The surface this nanobody covers is a patch of loops and an adjoining acidic helix on the DUF6884 domain-containing protein from Ahniella affigens. All structures and binding effects here are model predictions, and experiments might show something different.

Target sequence: MHHGFPPAKDGQGPIASRKHADGDSVSVRGSIDGILPATVRPPVAQPASFQRTESNMTKIALVSCAKSQHTQPIAAKDLYTSALFRASRRFAERFADDWYILSAAYGLLHPDQVVAPYERPLNTLTRSERQTWVDEMIEQSRATLPLASEVIVLASTHYAEGLVTWLTERGHNVILPLGTLRIGQRIQWLRQQAQPNQDQ

Starting nanobody: EVQLAESGGGLVEPGGSLRLSCAASGRNFSRYNLGWGRQAPGKQRELVATIMPLGGTAYVDSVKGRFTISRDNAKNTVYLQMNSLKPEDTAVYYCNAWLNKPREPPYESWGQGTQVTVSS

A model of the two together, with the target as the first chain:
Amino acid sequence: MHHGFPPAKDGQGPIASRKHADGDSVSVRGSIDGILPATVRPPVAQPASFQRTESNMTKIALVSCAKSQHTQPIAAKDLYTSALFRASRRFAERFADDWYILSAAYGLLHPDQVVAPYERPLNTLTRSERQTWVDEMIEQSRATLPLASEVIVLASTHYAEGLVTWLTERGHNVILPLGTLRIGQRIQWLRQQAQPNQDQ
Amino acid sequence: EVQLAESGGGLVEPGGSLRLSCAASGRNFSRYNLGWGRQAPGKQRELVATIMPLGGTAYVDSVKGRFTISRDNAKNTVYLQMNSLKPEDTAVYYCNAWLNKPREPPYESWGQGTQVTVSS
Repeated sequence: MHHGFPPAKDGQGPIASRKHADGDSVSVRGSIDGILPATVRPPVAQPASFQRTESNMTKIALVSCAKSQHTQPIAAKDLYTSALFRASRRFAERFADDWYILSAAYGLLHPDQVVAPYERPLNTLTRSERQTWVDEMIEQSRATLPLASEVIVLASTHYAEGLVTWLTERGHNVILPLGTLRIGQRIQWLRQQAQPNQDQ
Repeated sequence: EVQLAESGGGLVEPGGSLRLSCAASGRNFSRYNLGWGRQAPGKQRELVATIMPLGGTAYVDSVKGRFTISRDNAKNTVYLQMNSLKPEDTAVYYCNAWLNKPREPPYESWGQGTQVTVSS
């Protein structure tokens, strides 16, 4: 059972808003247990390979949507066509038990759900609209994600900070493996994780 | 589970307006993601507007600025206000609802559709 709604669930959580590593931001920092490189400080060096936990926890990946999209309705996992999204998908499929897409239009989106292309760039939202979107992701995550799961977040921390704070307060072990890597470095790192023995 | 019934379709001249309504029956309306899709002759159905439980909206480029989706949770109703209609908007319009389920594909429902024809 998660702790119920924290008093500040509408995006004003107990942890100050911090820059995210996705796209140019640094990681969220705080007293949050289990978040690998959860600091808002300058990034630490990214490990050469993703460190799998030996935990029996269910592993869930959350993957940002992308602006680049297939032109016809299709399963959500195939809708988003950017190199970053495709690399994130392969990582999620290899390292998580289940994964979901954080969709600007469809909310917390199951990868097999058939959806249509759309246009709603997250970077054009006002502060209020962005907060509402974060609250949407929290509400749908509360209903969907198992308690005590490990959550791997492959999303811009700028847009995901409130969700990460909430997940941590709910008791999830939150992992931000991309840290402060720039977009090209994120793609390369993700591809390297899929290569060694499986994604040929 | 939710059942959806559309109304408000019809014939309209180019530049005109229509408002579609979709009445939902069943439980948990306020938890659903809602949308409007359309299907033109010979084409696949495409979702053109969506609205999430807390009011976030999104639109495909071809209708952005002309169509507005809204919801009234007290009336279990979702609306599509369509302005500046064009002949290419001619289609059957369908109401859609979906809800995530833990570790399963989401529940999804579609209405029966309402015809919109934009013609001089």

Residues are numbered sequentially along each chain, without an antibody numbering scheme. At the start, the binder's CDR2 lies against target Asp135 and Glu136 on the helix and reaches the loop residues Ala105, Tyr106 and Arg120. Its CDR3 meets target Tyr106, Leu108, His110 and Gln113, and its CDR1 hydrogen-bonds to target Gln140. Each trial makes one mutation in the current lead, which is initially this design.

Trial 1 is P106G in CDR3, and predicted affinity turns out lower. Binder Pro106 rests against target His110 and Gln113, whereas glycine offers only a backbone hydrogen bond to Gln113. Binder Pro105 takes up contact with His110, but binder Thr50 and Trp98 lose some packing. Removing the ring probably costs both contact surface and loop stiffness. The starting design remains the current lead.

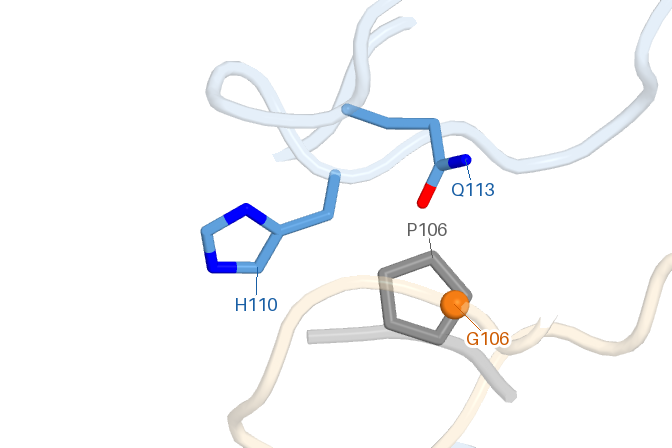
P106G beside target His110 and Gln113, with the old side chain gray, the new one orange and target residues blue. The close-ups each come from a single predicted structure, whose polar contacts are dashed; the text counts only contacts that most of the models share.

Under A58K, the CDR2 mutation of trial 2, computed affinity goes down sharply. Binder Ala58 fits against target Ala105 and Arg120. Lysine keeps Ala105 but trades Arg120 for Tyr118, and the backbone of binder Thr57 loses its hydrogen bond to Arg120. A long, positive side chain may be hard to accommodate so near an arginine. Alanine stays.

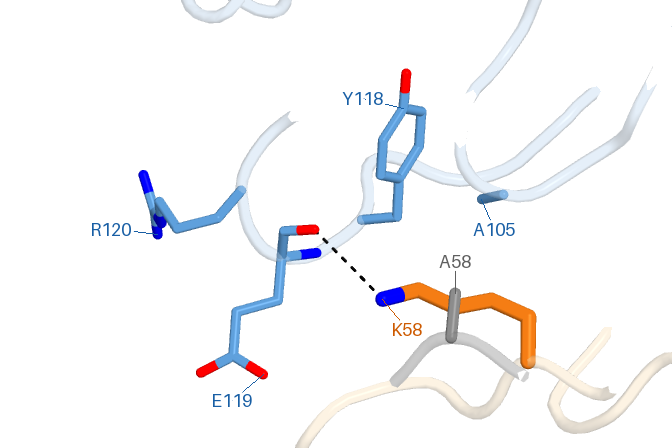
A58K with target Ala105, Tyr118, Glu119 and Arg120.

In trial 3, the modelled interface after P102T is plausibly much less stable. Binder Pro102, in CDR3, only grazes target Ala143 and Thr144, yet with threonine there the binder finds no reliable placement. So little contact cannot explain the loss. The proline may instead hold CDR3 in shape, and it is retained.

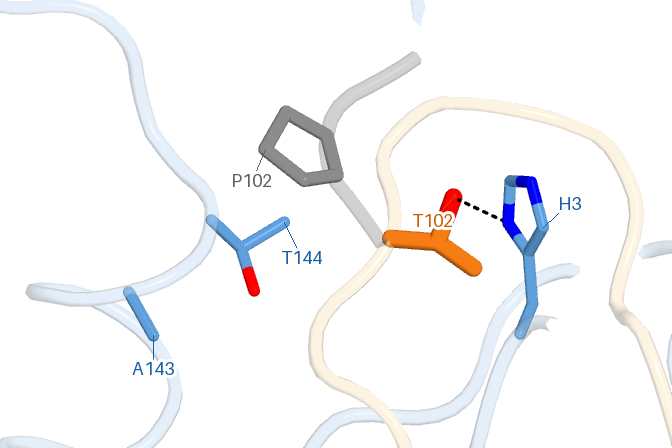
P102T near target His3, Ala143 and Thr144.

Taken on its own, L54Y in trial 4 is predicted to disfavor binding strongly. Binder Leu54, in CDR2, lies against target Asp135 and Glu136 and hydrogen-bonds to Glu136 through its backbone. Tyrosine contacts target Tyr106, Gly107, Glu136 and Met137 and bonds to Gln140, but the backbone bond disappears and the binder moves. Binder Asn33 and Thr50 also lose hydrogen bonds. The ring seems to gain its contacts by unseating CDR2, and the mutation is dropped.

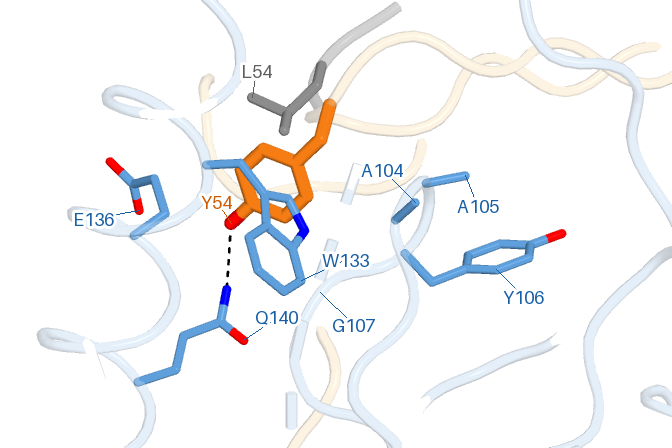
L54Y, with the old binder laid onto the new pose, among target residues including Tyr106, Gly107, Glu136 and Gln140.

Trial 5 makes N33V in CDR1, and the expected effect on affinity is beneficial. Binder Asn33 hydrogen-bonds to target Gln140, while valine only brushes Gln140 and Tyr106. New hydrogen bonds appear in CDR3, from binder Arg103 to target Thr58 and from binder Glu108 to target Gln113. The asparagine's bond may barely repay the cost of taking a polar group out of water, though the gain could also be indirect. N33V enters the current lead.

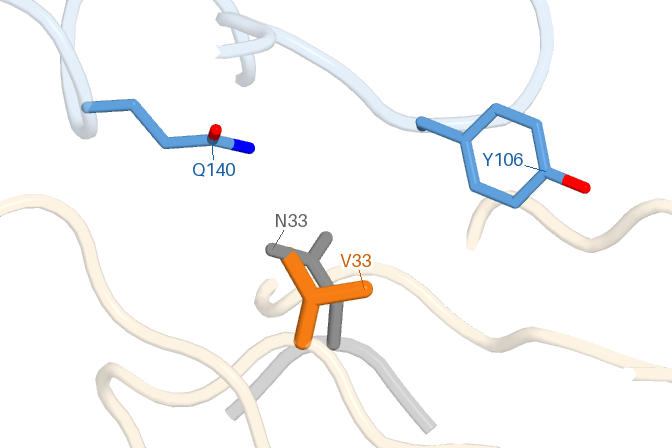
N33V beside target Tyr106 and Gln140.

With N100T in trial 6, the modelled complex seems more loosely bound. Both residues at this CDR3 position hydrogen-bond to the backbone of target Leu108, but threonine lies against target Tyr100 where asparagine lies against Thr144. The binder shifts, and its Leu47 and Pro106 gain packing. Perhaps the shorter, branched side chain keeps the bond only by drawing the binder into a poorer position. Asparagine stays.

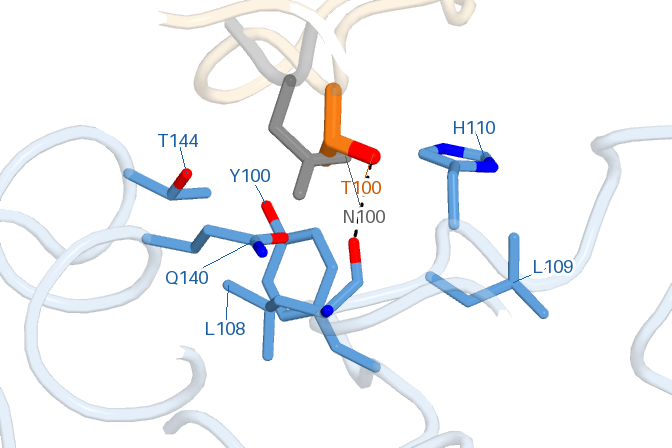
N100T among target residues including Tyr100, Leu108 and Thr144.

Predicted affinity following L54P, trial 7, turns out far lower. Binder Leu54 supplies packing on target Asp135 and Glu136 and a backbone bond to Glu136, and the proline variant yields no trustworthy complex to compare with it. Proline lacks an amide hydrogen and restricts the backbone, either of which could spoil the way this turn meets the helix. The current lead is unchanged.

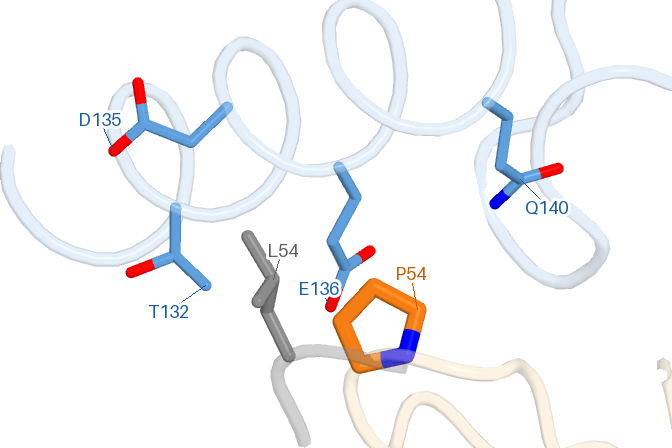
L54P with target Thr132, Asp135, Glu136 and Gln140.

Under Y59N in trial 8, computed affinity holds roughly steady. In the current lead, binder Tyr59 of CDR2 makes only glancing contact with target Tyr118, and asparagine is similarly marginal against Glu119. The pose moves, but neither side chain appears to contribute much. With no clear gain, tyrosine is kept.

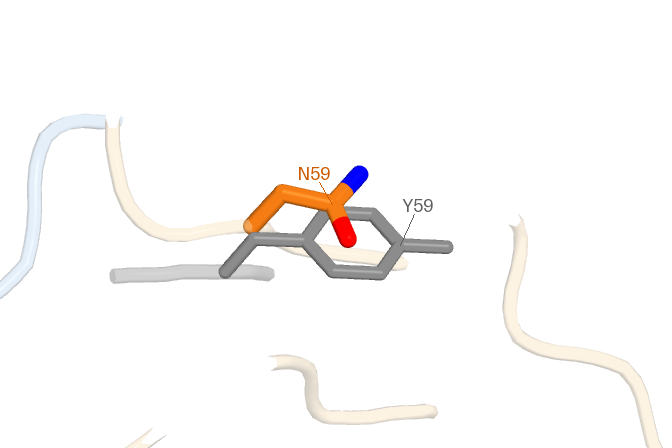
Y59N, with no target residue close enough to be drawn.

After G56R in trial 9, the predicted interface is plausibly more stable. Binder Gly56, in CDR2, offers just a backbone hydrogen bond to target Glu136. Arginine preserves it, lies along target Leu125, Trp133 and Glu136, and hydrogen-bonds to Thr132 and the backbone of Glu129. Binder Leu54 also gains contact with target Glu139. A side chain here seems to use surface that glycine leaves uncovered, and a positive charge is a reasonable match for an acidic helix. G56R joins N33V in the current lead.

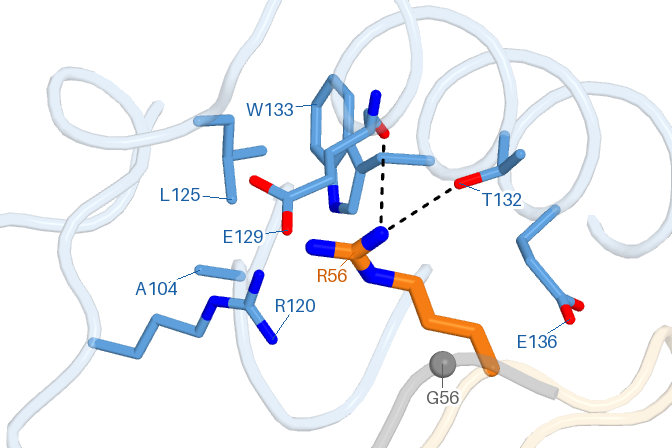
G56R among target residues including Leu125, Glu129, Thr132, Trp133 and Glu136.

By itself, E108D in trial 10 appears binding-neutral in the model. Binder Glu108, in CDR3, hydrogen-bonds to target Gln113, and aspartate does the same despite being one carbon shorter. A few contacts change elsewhere with little net effect. Either carboxylate seems able to serve the glutamine, and glutamate stays.

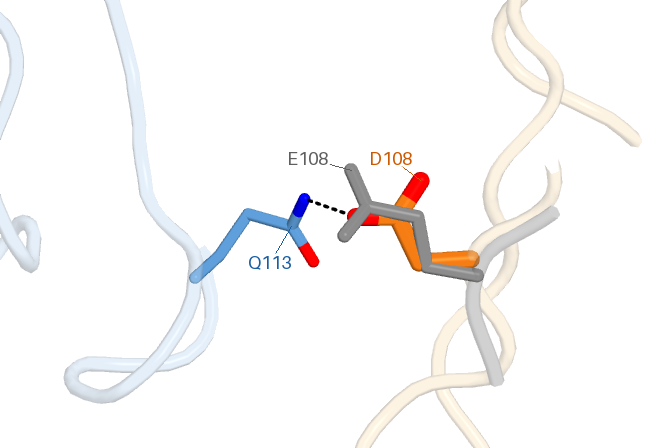
E108D beside target Gln113.

Trial 11 is L54I, and its expected effect on affinity is strongly detrimental. Binder Leu54 now spans target Asp135, Glu136 and Glu139. Isoleucine touches only Glu136 and loses the backbone bond to it, while binder Gln44 and Thr50 also give up hydrogen bonds. The isomers are equal in size, so shape is the likely cause: branching next to the backbone may disturb the turn. Leucine is retained.

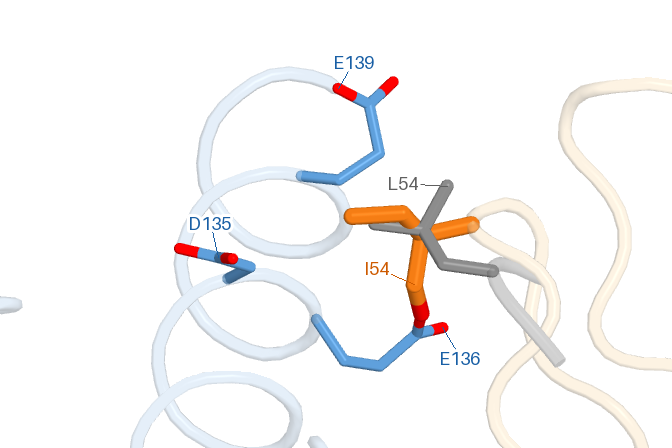
L54I against target Asp135, Glu136 and Glu139.

With P53K in trial 12, the complex is predicted to be much more loosely bound. Binder Pro53, in CDR2, sits against target Gln140, and the lysine variant has no dependable pose. Lysine might look suited to the nearby target Glu136 and Glu139, but any attraction is probably outweighed by losing a compact ring that shapes the turn. Proline stays.

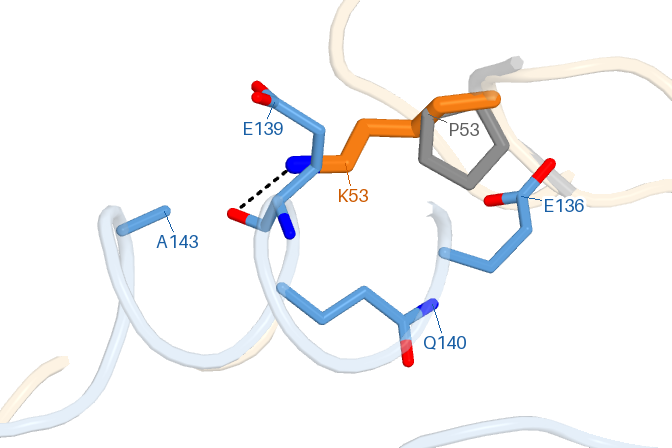
P53K near target Glu136, Glu139, Gln140 and Ala143.

Predicted affinity following R56T in trial 13 turns out essentially unchanged. Threonine gives up the arginine's reach to target Leu125, Glu129, Thr132 and Trp133. It keeps the packing and backbone bond at Glu136 and adds a side-chain hydrogen bond there, while binder Lys64 gains a bond to the backbone of target Glu119. This suggests that neither positive charge nor length is essential at position 56. The current lead keeps arginine.

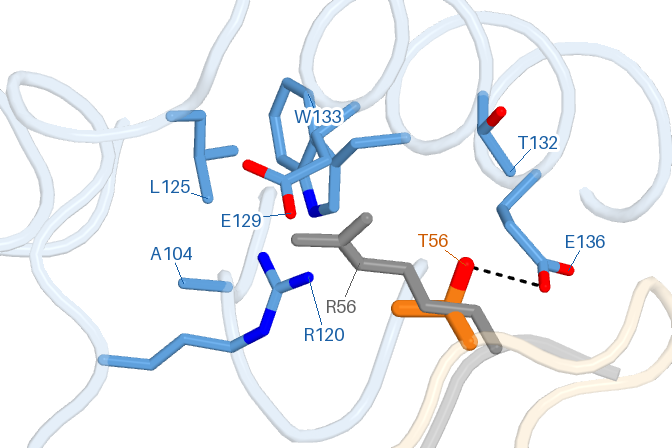
R56T among target residues including Leu125, Thr132, Trp133 and Glu136.

Under M52L in trial 14, computed affinity goes up. Binder Met52, in CDR2, contacts target Ala105, Tyr106, Gly107 and Glu136, and leucine keeps only Tyr106 and Glu136. Binder Gln44 lets go of target Pro73, and binder Thr50 loses its bond to the Ala105 backbone. These losses do not account for an improvement. Possibly the less flexible leucine fits between loop and helix at a smaller cost in freedom of motion. M52L is carried forward with N33V and G56R.

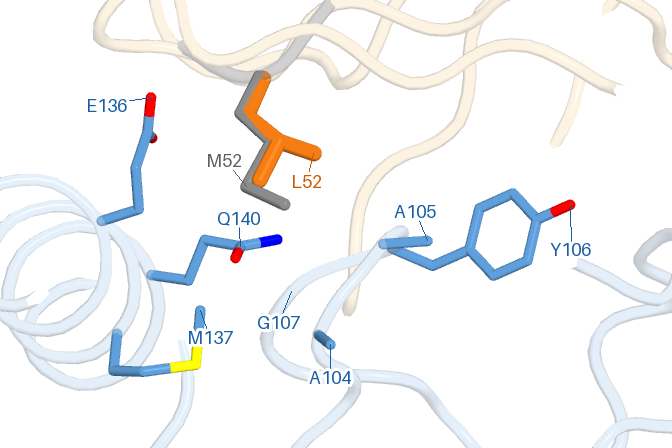
M52L among target residues including Ala105, Tyr106, Gly107 and Glu136.

Trial 15 repeats P106G on this new lead, and the modelled interface is plausibly less stable. Binder Pro106 rests on target His110, whereas glycine makes no lasting contact with the target. The agreement with trial 1 supports a role for the ring in covering His110 or steadying CDR3. Proline is kept.

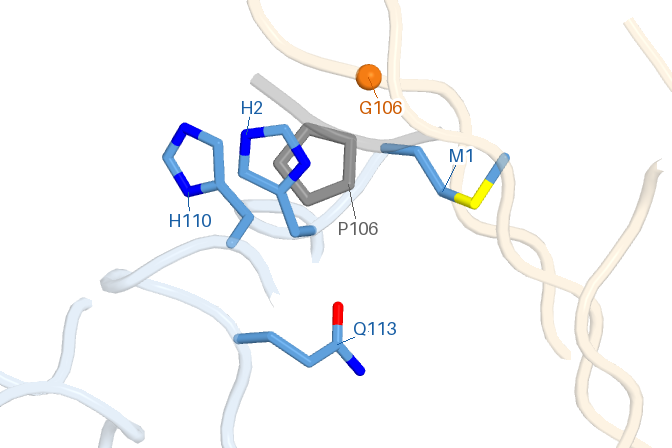
P106G near target Met1, His2, His110 and Gln113.

Considered alone, R56S in trial 16 is predicted to disfavor binding. In the current lead, binder Arg56 lies on target Trp133 and Glu136, and its side chain now bonds to the Ala104 backbone. Serine makes the same kinds of contact with Glu136 as threonine does, but the binder shifts and its Pro53 leaves target Gln140. Serine may have too little bulk to steady the loop, although the comparison with threonine is imperfect because position 52 has since changed. Arginine stays.

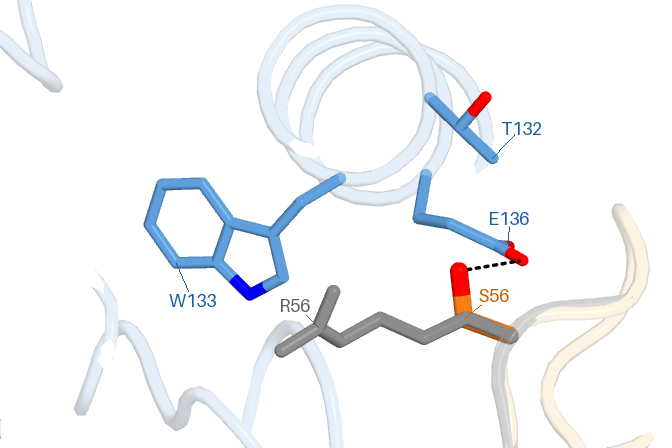
R56S, with the old binder laid onto the new pose, beside target Thr132, Trp133 and Glu136.

Trial 17 returns to L54I, now alongside binder Leu52, and the computed effect on affinity is strongly detrimental. Isoleucine again loses target Asp135, Glu139 and the backbone bond to Glu136, keeping only its packing on Glu136. This time nothing else is lost, which points to the local fit on the helix as the cause. The mutation is dropped.

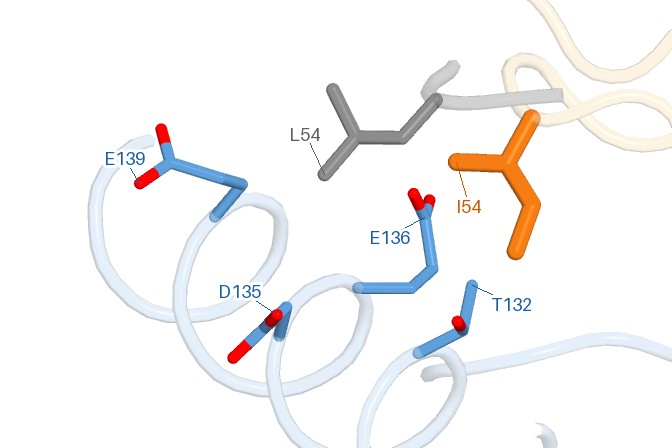
L54I with target Thr132, Asp135, Glu136 and Glu139.

With E108Y in trial 18, the modelled complex seems far more loosely bound. The hydrogen bond from binder Glu108 to target Gln113 gives way to a faint contact, and the binder changes position. Since aspartate keeps that bond and is tolerated, the lost bond, the bulk of the ring or both are likely responsible. Glutamate stays.

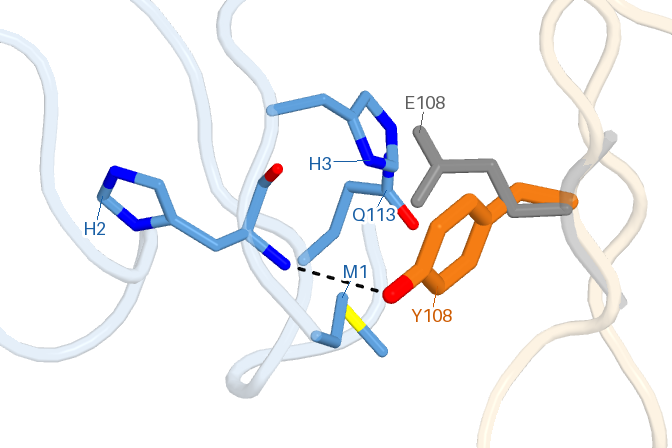
E108Y near target Met1, His2, His3 and Gln113.

The best design overall carries N33V, M52L and G56R. It is predicted to bind far better than the start, and its interface is modelled with confidence.

Final nanobody: EVQLAESGGGLVEPGGSLRLSCAASGRNFSRYVLGWGRQAPGKQRELVATILPLGRTAYVDSVKGRFTISRDNAKNTVYLQMNSLKPEDTAVYYCNAWLNKPREPPYESWGQGTQVTVSS

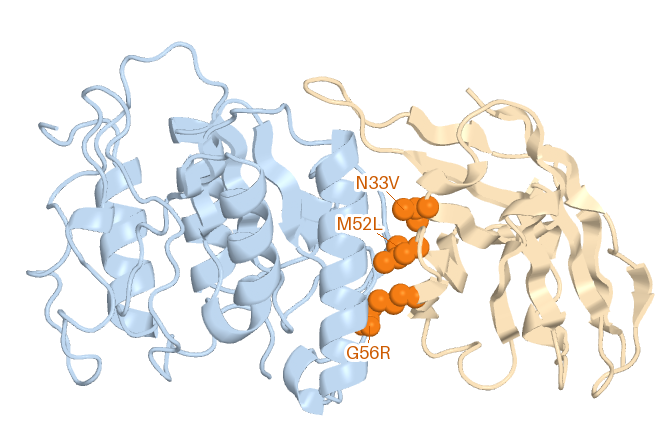
The whole final complex, with the target pale blue, the binder pale orange and the side chains that differ from the start as orange spheres.

Against this target, the predictions favor a CDR2 turn seated on the helix, with the backbone of binder positions 54 to 56 hydrogen-bonded to target Glu136. They favor leucine at 52 between target Tyr106 and Glu136, proline at 53 against Gln140, and leucine at 54 across Asp135, Glu136 and Glu139. Position 56 does well with arginine, and threonine matches it where tested, while glycine and serine fare less well. Small alanine suits binder position 58 beside target Ala105, and valine is preferred to asparagine at 33.

In CDR3, the predictions favor prolines at binder positions 102 and 106, asparagine at 100 bonding to the backbone of target Leu108, and an acidic side chain at 108 for target Gln113. Binder Trp98 packs against target Tyr106, Leu109 and Gln113, and binder Arg103 forms a salt bridge with target Asp98, though no trial tests either. The changes to avoid, by these predictions, are replacing the prolines at binder positions 53, 102 and 106, putting tyrosine, proline or isoleucine at 54, and placing lysine at 58, threonine at 100 or tyrosine at 108. Keeping the loops seated appears to matter more than adding contacts.